Engineer: A helical glutamate, set among arginines and glycines, marks this site on glutaredoxin from Alphaproteobacteria.

The target: MPEIEIYTQRGCPFCVRAVALLESKKVPFKEINAPRGTQEREDAIRRSGGSTTVPQVFVGDRCLGGCDDLMSLERQGKLDAALGLGEN

The starting nanobody: QVQLVESGGGLVQAGGTLKLSCAASGSSSGIRYMAWYRQAPGKQRELVASIDIYGPIYYADSVKGRFTISKDNAENTLYLRMNSLKPEDTAVYYCKAIVRRRRPGPEYWGQGTQVTVSS

Structure prediction before any mutation:
């Protein structure tokens, strides 16, 4: 099962919302603190293909995007599949 | 493909000023993030300053107030103006760019330009 990772920073309302959504799915995920100027932030930018903001959510090497992207996937009913839930 | 070429390095006395340039060419219209890094002998490469298309400029604490990053979009050139230079600023300075892609792609790096600050 690929790891679910979310890059965040303190004082980030979109990060709070994205984390809450992942928590509601009851899946294990790793929260990575990535303030500007850290290697973790550079990793998020590189892994997302150039998105410079947080949050950024990954399932293994696949970028699901930021808060708005997660909310869109949820509204479309596609987030569970993207997280690897409910698949056979 | 993006090519990055740095220039403007050299030898300068402490307290002096240099302006580094990084010219981007090739498929550079998709650049979303550019940064200056530096590497002193025997040390790890460190982020000095960065600029993105949507967000604020970042400076490392060690250079804040002395260095200014800017980008000329018409010339597709990244600049680093370095004022009040110190011997501790001696390093090879590298330009980095990240281009927007649907999936992760390579980071682009220049070859570097040497900055040497003498006391």
């Amino acid at each position: 099962m690929p790891e679910i990772e979310i890059y965040t920073q303190r004082g980030c309302p979109f990060c709070v919302r994205a984390v809450a959504l992942l928590e509601s799915k009851k899946v294990p995920f790793k929260e990575i603190n990535a303030p500007r100027g850290t290697q973790e932030r550079e990793d998020a930018i590189r892994r997302s293909g150039g998105s410079t903001t947080v949050p950024q959510v990954f399932v293994g090497d696949r970028c699901l995007g930021g808060c708005d992207d997660l909310m869109s996937l949820e509204r479309q009913g596609k987030l569970d599949a993207a997280l690897g839930l409910g698949e056979n | 493909q993006v090519q990055l070429v740095e220039s403007g390095g050299g030898l300068v006395q402490a307290g002096g000023t240099l302006k580094l340039s990084c010219a981007a060419s090739g498929s550079s219209s998709g650049i979303r993030y550019m940064a200056w890094y530096r590497q002193a002998p025997g040390k790890q490469r460190e982020l000095v300053a960065s600029i993105d298309i949507y967000g604020p400029i970042y400076y490392a604490d060690s250079v804040k107030g002395r260095f200014t990053i800017s980008k000329d979009n018409a010339e597709n050139t990244l600049y680093l103006r370095m004022n009040s230079l110190k011997p501790e600023d001696t390093a090879v300075y590298y330009c980095k760019a990240i281009v927007r892609r649907r999936r992760p792609g390579p980071e682009y790096w220049g070859q570097g330009t040497q900055v040497t600050v003498s006391s």

Numbering is sequential along each chain, without an antibody scheme. How do the proteins meet?

Analyst: Every structure and outcome here is computed, and none reflects a measured affinity. That glutamate, target Glu42, accepts hydrogen bonds from binder Tyr33 and Tyr37 and forms a salt bridge with binder Lys96. The nanobody's CDR2 loop meets target Arg36, Gly37 and Thr52, while CDR3 runs along target Ile45, Arg46, Arg47 and Gly49. Each round builds on the best design so far, the reference.

Engineer: What happens with Tyr33Asp/Pro56Asp, in CDR1 and CDR2?

Analyst: It underperforms in silico, so the start remains the reference. Besides bonding to target Glu42, the tyrosine rests against that residue and target Ile45 and Thr52, while the proline touches target Arg36. The variant cannot be placed reliably. Trading a ring for a negative charge beside a glutamate is plausibly costly, though neither mutation is tested alone.

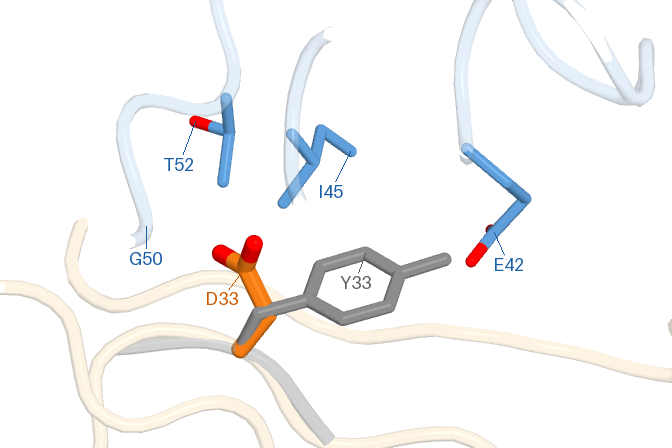
Tyr33Asp laid onto the earlier pose, with the old side chain gray, the new one orange, and target Glu42, Ile45, Gly50 and Thr52 blue. Here and below, any dashes link polar atoms that lie close in one sampled model; the text counts only contacts that most of the models share.

Engineer: And Tyr54Arg/Tyr58Trp, both in CDR2?

Analyst: This pair is predicted to improve binding and becomes the reference. Binder position 54 has no lasting contact before or after, and tryptophan covers target Arg36 and Gly37 as tyrosine did. Elsewhere, binder Ser50 gains a hydrogen bond to target Arg36, and binder Leu47 and Ile98 settle against target Glu42 and Arg46, respectively. The interface may seat differently, through either mutation.

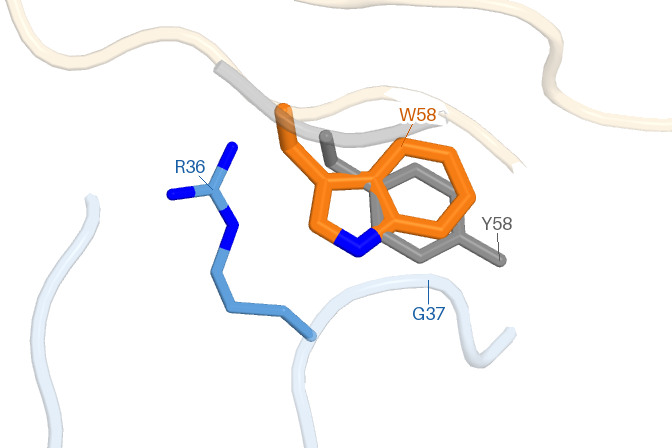
Tyr58Trp beside target Arg36 and Gly37.

Engineer: How does Tyr33Ala/Pro104Tyr fare?

Analyst: It underperforms badly in silico. Alanine lacks the ring and hydroxyl that engaged target Glu42, and a bulky tyrosine replaces the CDR3 proline lying against target Arg47. No dependable pose emerges, and either change could be responsible.

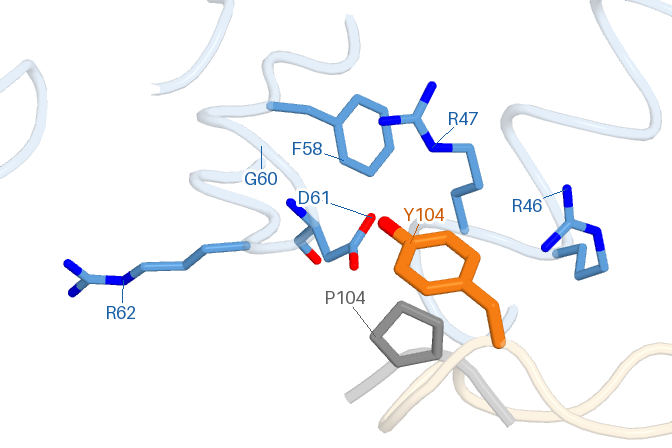
Pro104Tyr overlaid on the earlier pose, with target Arg46, Arg47, Phe58, Gly60, Asp61 and Arg62.

Engineer: What about Arg100Lys/Pro104Gly, within CDR3?

Analyst: The prediction is severely impaired binding. Binder Arg100 hydrogen-bonds to the backbone of target Ser48 and Gly49. Lysine keeps the charge but lacks the branched guanidinium group suited to such bridging, while glycine removes the ring beside target Arg47. The variant's own contacts are uncertain.

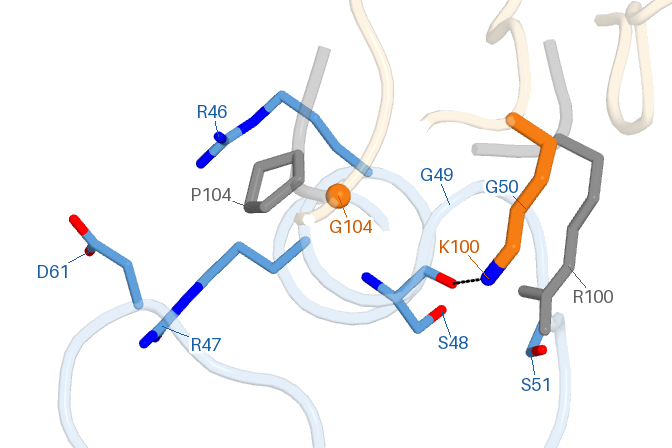
Arg100Lys/Pro104Gly with target Arg46, Arg47, Ser48, Gly49, Gly50, Ser51 and Asp61.

Engineer: And Pro56Gly/Pro104Gly?

Analyst: It outperforms the reference in silico, and both glycines carry forward. Binder position 56 by now has no stable contact as either residue. At 104, packing against target Arg47 gives way to a hydrogen bond between the backbones. Glycine is flexible and has the amide hydrogen that proline lacks, which may allow this pairing. Binder Ile98 also shifts from target Ile45 to Gly49. Neither glycine earns sole credit, but the lysine now looks the likelier problem in the previous round.

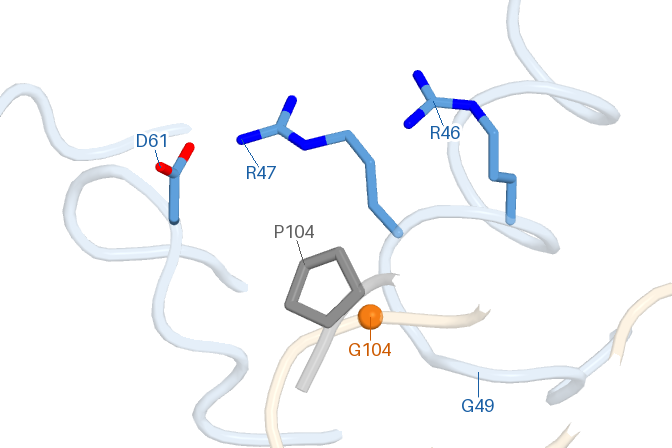
Pro104Gly with target Arg46, Arg47, Gly49 and Asp61.

Engineer: What does Trp58Tyr/Arg102Glu do?

Analyst: It is predicted to impair binding and is dropped. Either ring lies against target Arg36 and Gly37, CDR3 position 102 holds no steady contact with either charge, and binder Ile98 regains target Ile45. These contacts do not explain the decline.

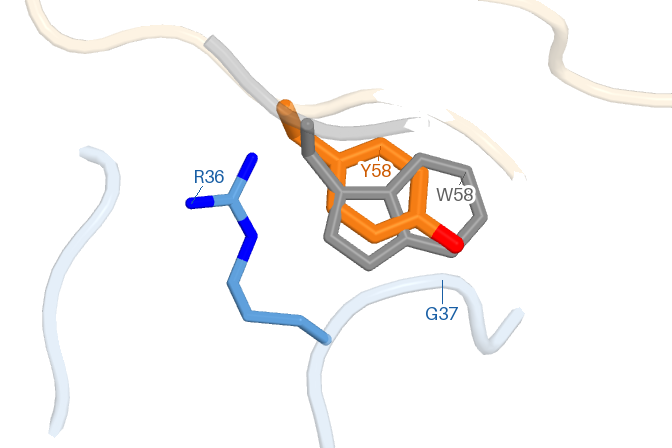
Trp58Tyr beside target Arg36 and Gly37.

Engineer: How about Tyr33Met/Gly105Arg?

Analyst: It underperforms by a wide margin in silico, with no trustworthy pose. Methionine is hydrophobic but cannot replace tyrosine's hydrogen bond to target Glu42. Binder Gly105 pairs with the backbone of target Arg46, and an arginine there might distort the loop or repel that positive neighbor.

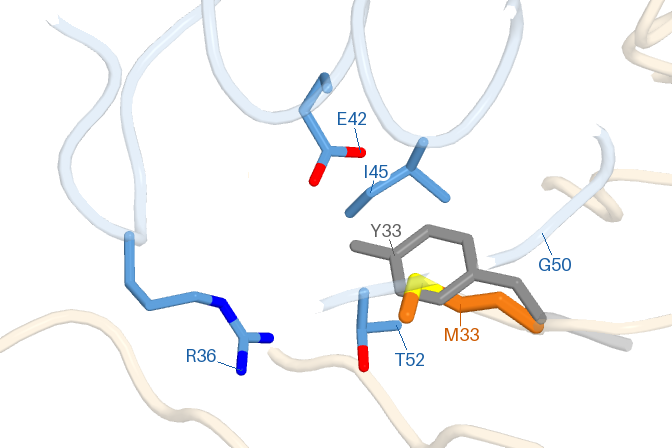
Tyr33Met placed on the earlier pose, with target Arg36, Glu42, Ile45, Gly50 and Thr52.

Engineer: What comes of Ser50Tyr/Trp58Leu, in CDR2?

Analyst: Predicted binding is greatly impaired. The small serine bonded to target Arg36 becomes a ring that may not fit, and leucine lacks the flat face that covered target Arg36 and Gly37. With the variant's placement unresolved, both explanations are tentative.

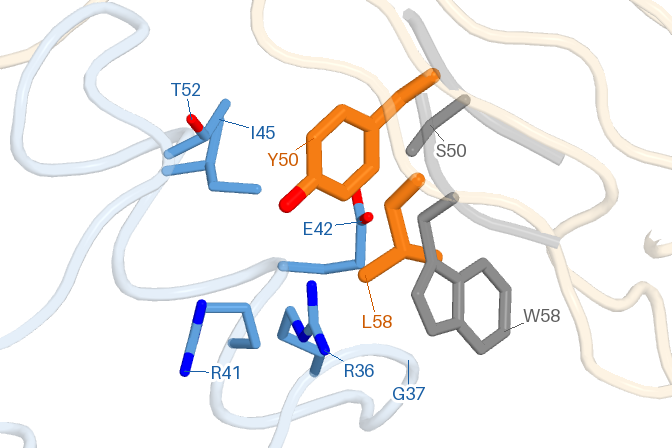
Ser50Tyr/Trp58Leu with target Arg36, Gly37, Arg41, Glu42, Ile45 and Thr52.

Engineer: And Arg32Asn/Val99Ile, in CDR1 and CDR3?

Analyst: That pair strongly underperforms in silico and finds no reliable arrangement. Binder Arg32 only grazes target Gly49 and Gly50, and binder Val99 has no persistent contact, so the interface offers little explanation. An effect on loop shape is possible.

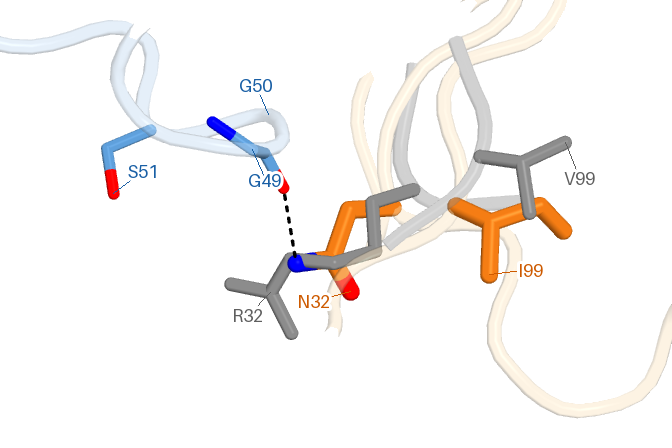
Arg32Asn/Val99Ile with target Gly49, Gly50 and Ser51.

Engineer: Where does Ser50Gln/Trp58Glu land?

Analyst: Far below the reference in silico. Both original residues engage target Arg36. Glutamine can hydrogen-bond and glutamate could pair with arginine, yet no convincing pose results. This patch may prefer a small polar group and an aromatic face to simple charge matching.

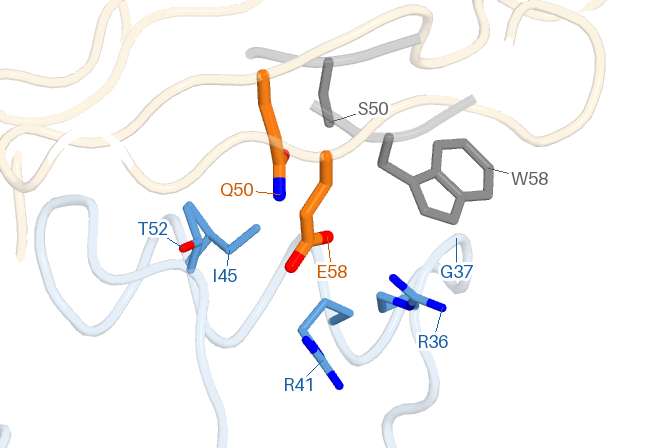
Ser50Gln/Trp58Glu with target Arg36, Gly37, Arg41, Ile45 and Thr52.

Engineer: What of Tyr33Asn/Asp52Pro?

Analyst: It is expected to impair binding sharply. Binder Tyr33 and Asp52 both touch target Thr52, with the aspartate hydrogen-bonding to it. Proline cannot make that side-chain bond, and asparagine is probably too short to reach target Glu42. The new contacts cannot be assigned.

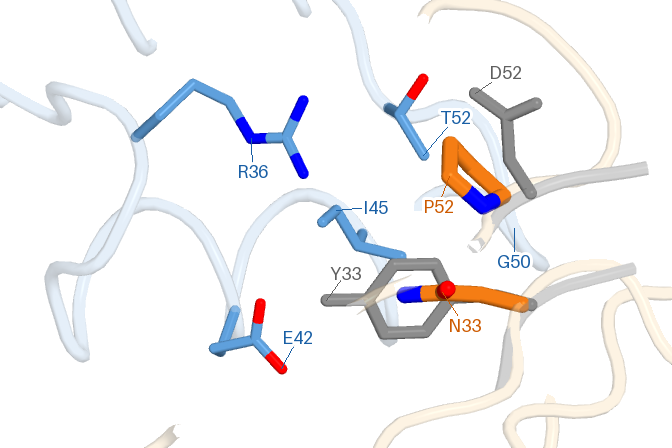
Tyr33Asn/Asp52Pro overlaid on the earlier pose, with target Arg36, Glu42, Ile45, Gly50 and Thr52.

Engineer: Arg54Tyr/Gly56Pro restores two starting residues. What follows?

Analyst: It underperforms heavily in silico, leaving the pose uncertain. Binder Arg54 merely brushes target Thr53, and binder Gly56 has no regular partner, so direct contacts hardly account for it. These positions may instead shape CDR2 in a way the current reference depends on.

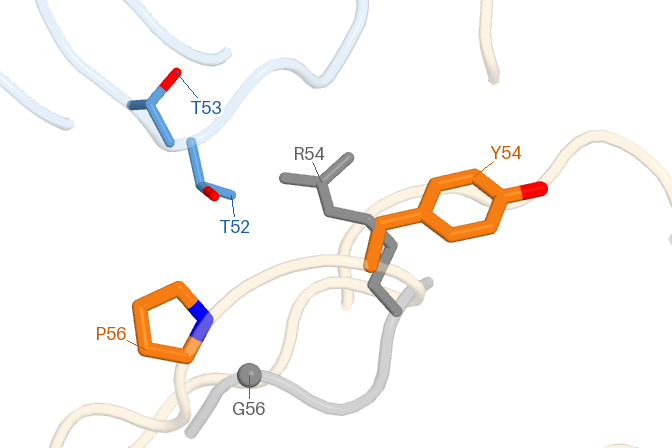
Arg54Tyr/Gly56Pro with target Thr52 and Thr53.

Engineer: And Asp52Thr/Trp58Leu?

Analyst: A large loss of binding is predicted, with no settled pose. Threonine gives up the carboxylate that suited the hydroxyl of target Thr52, and leucine again removes the aromatic surface over target Arg36 and Gly37. Their effects cannot be separated.

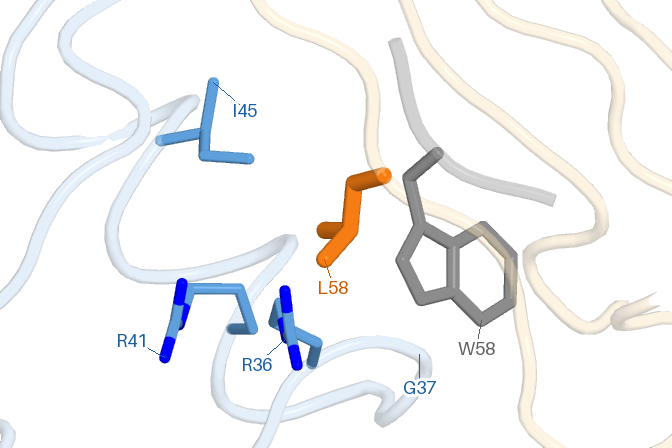
Trp58Leu with target Arg36, Gly37, Arg41 and Ile45.

Engineer: How does Arg32Tyr/Glu107Asp compare?

Analyst: It falls well short in silico and cannot be positioned with confidence. In CDR3, Glu107 lies along target Arg46, and aspartate keeps its charge with less reach. Binder position 32 also loses its arginine again, which may matter despite its faint contact with target Gly49 and Gly50.

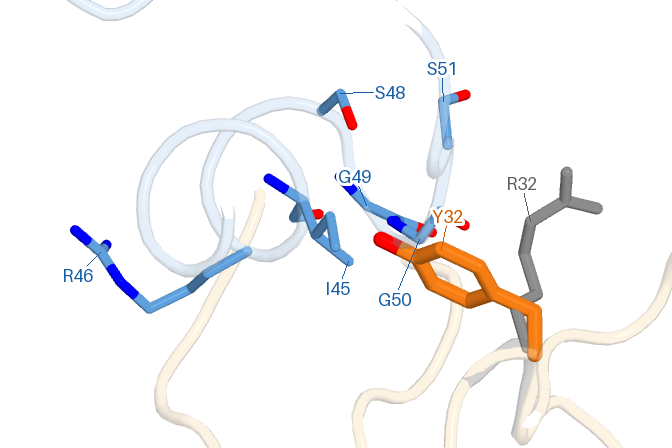
Arg32Tyr laid onto the earlier pose, with target Ile45, Arg46, Ser48, Gly49, Gly50 and Ser51.

Engineer: What about Gly104Ser/Gly105Asp?

Analyst: These mutations are predicted to impair binding greatly. The glycines pair with the backbones of target Arg47 and Arg46, respectively. Adding side chains may disfavor the conformation this requires, though there is no clear pose to confirm it.

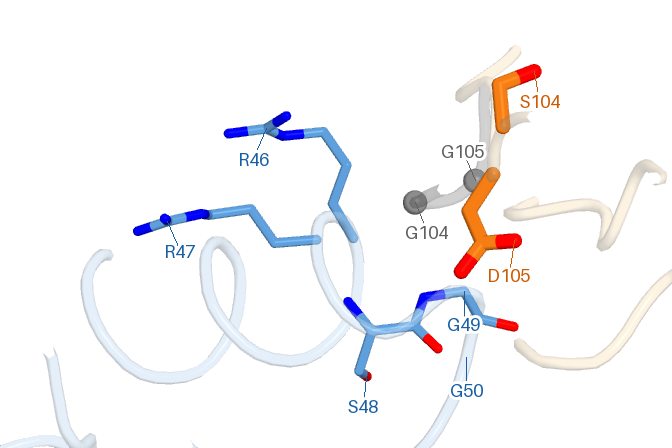
Gly104Ser/Gly105Asp placed on the earlier pose, with target Arg46, Arg47, Ser48, Gly49 and Gly50.

Engineer: And Asp52Glu/Gly104Lys?

Analyst: In silico it underperforms severely, without a credible placement. The longer acid may overshoot the hydrogen bond to target Thr52, while lysine brings bulk and positive charge to the backbone pairing with target Arg47.

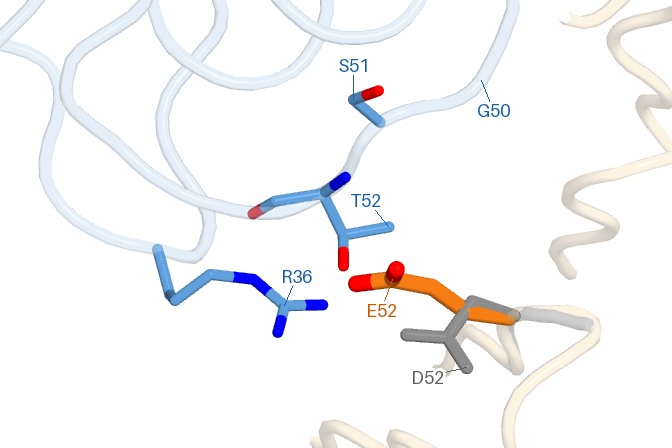
Asp52Glu overlaid on the earlier pose, with target Arg36, Gly50, Ser51 and Thr52.

Engineer: What happens with Lys96His/Gly104Asp?

Analyst: Modelled binding is much worse, and the pose is undetermined. Histidine, shorter and mostly neutral, is unlikely to keep the salt bridge to target Glu42. Aspartate complements the charge of target Arg47, but may disturb the backbone bond that glycine made there.

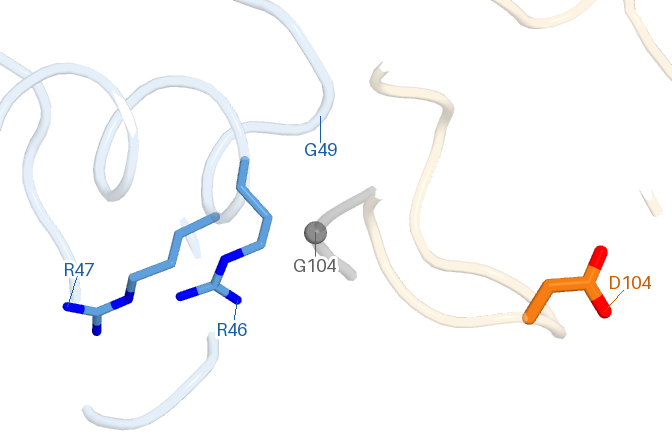
Gly104Asp laid onto the earlier pose, with target Arg46, Arg47 and Gly49.

Engineer: How does Trp58Tyr/Pro106Arg fare?

Analyst: It outperforms by a wide margin in silico and becomes the reference. Tyrosine keeps the packing against target Arg36 and Gly37, and CDR3 position 106 has no steady contact either way, so contacts do not explain the gain. Because Trp58Tyr underperforms alongside Arg102Glu, the partner mutation appears to matter, perhaps through loop freedom or charge. Still, Pro106Arg is never tested alone.

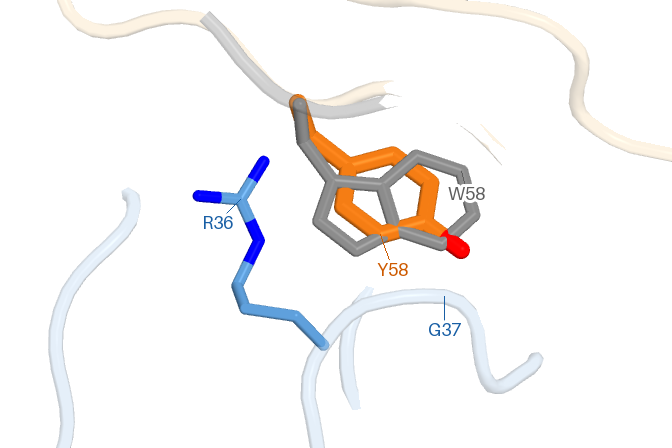
Trp58Tyr beside target Arg36 and Gly37.

Engineer: Which design is best overall?

Analyst: The one carrying Tyr54Arg/Pro56Gly/Pro104Gly/Pro106Arg, with position 58 back to tyrosine. It far outperforms the start in silico, and its interface is confidently predicted.

Its sequence: QVQLVESGGGLVQAGGTLKLSCAASGSSSGIRYMAWYRQAPGKQRELVASIDIRGGIYYADSVKGRFTISKDNAENTLYLRMNSLKPEDTAVYYCKAIVRRRRGGREYWGQGTQVTVSS

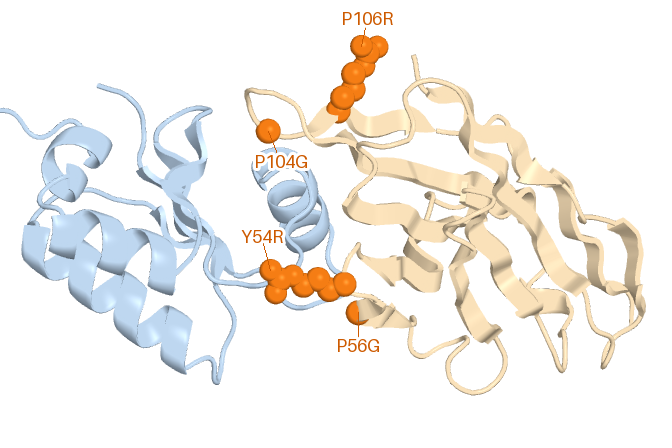
The whole final complex, with the target pale blue, the binder pale orange, and side chains that differ from the start as orange spheres.

Engineer: So what does this target want from a binder?

Analyst: The predictions favor surrounding target Glu42 with hydroxyl-bearing rings at binder Tyr33 and Tyr37, a positive charge at Lys96 and hydrophobic packing from Leu47. Target Arg36 suits a small polar residue at binder 50 and an aromatic at 58, either tyrosine or tryptophan. Target Thr52 suits the short acid of binder Asp52. In CDR3, the predictions favor Ile98 and Glu107 against target Arg46, and glycines at binder 104 and 105, the latter keeping its backbone bond in the final design.

The best design also sheds prolines at binder 56, 104 and 106, and has arginines at 32, 54, 100, 102 and 106, though none of these arginines holds a steady contact in it. Since the mutations come in pairs, single-position preferences remain inferences. On that footing, the predictions argue against removing the binder's rings at 33 or 58, enlarging Ser50, replacing Asp52 or Lys96, or adding side chains at 104 and 105.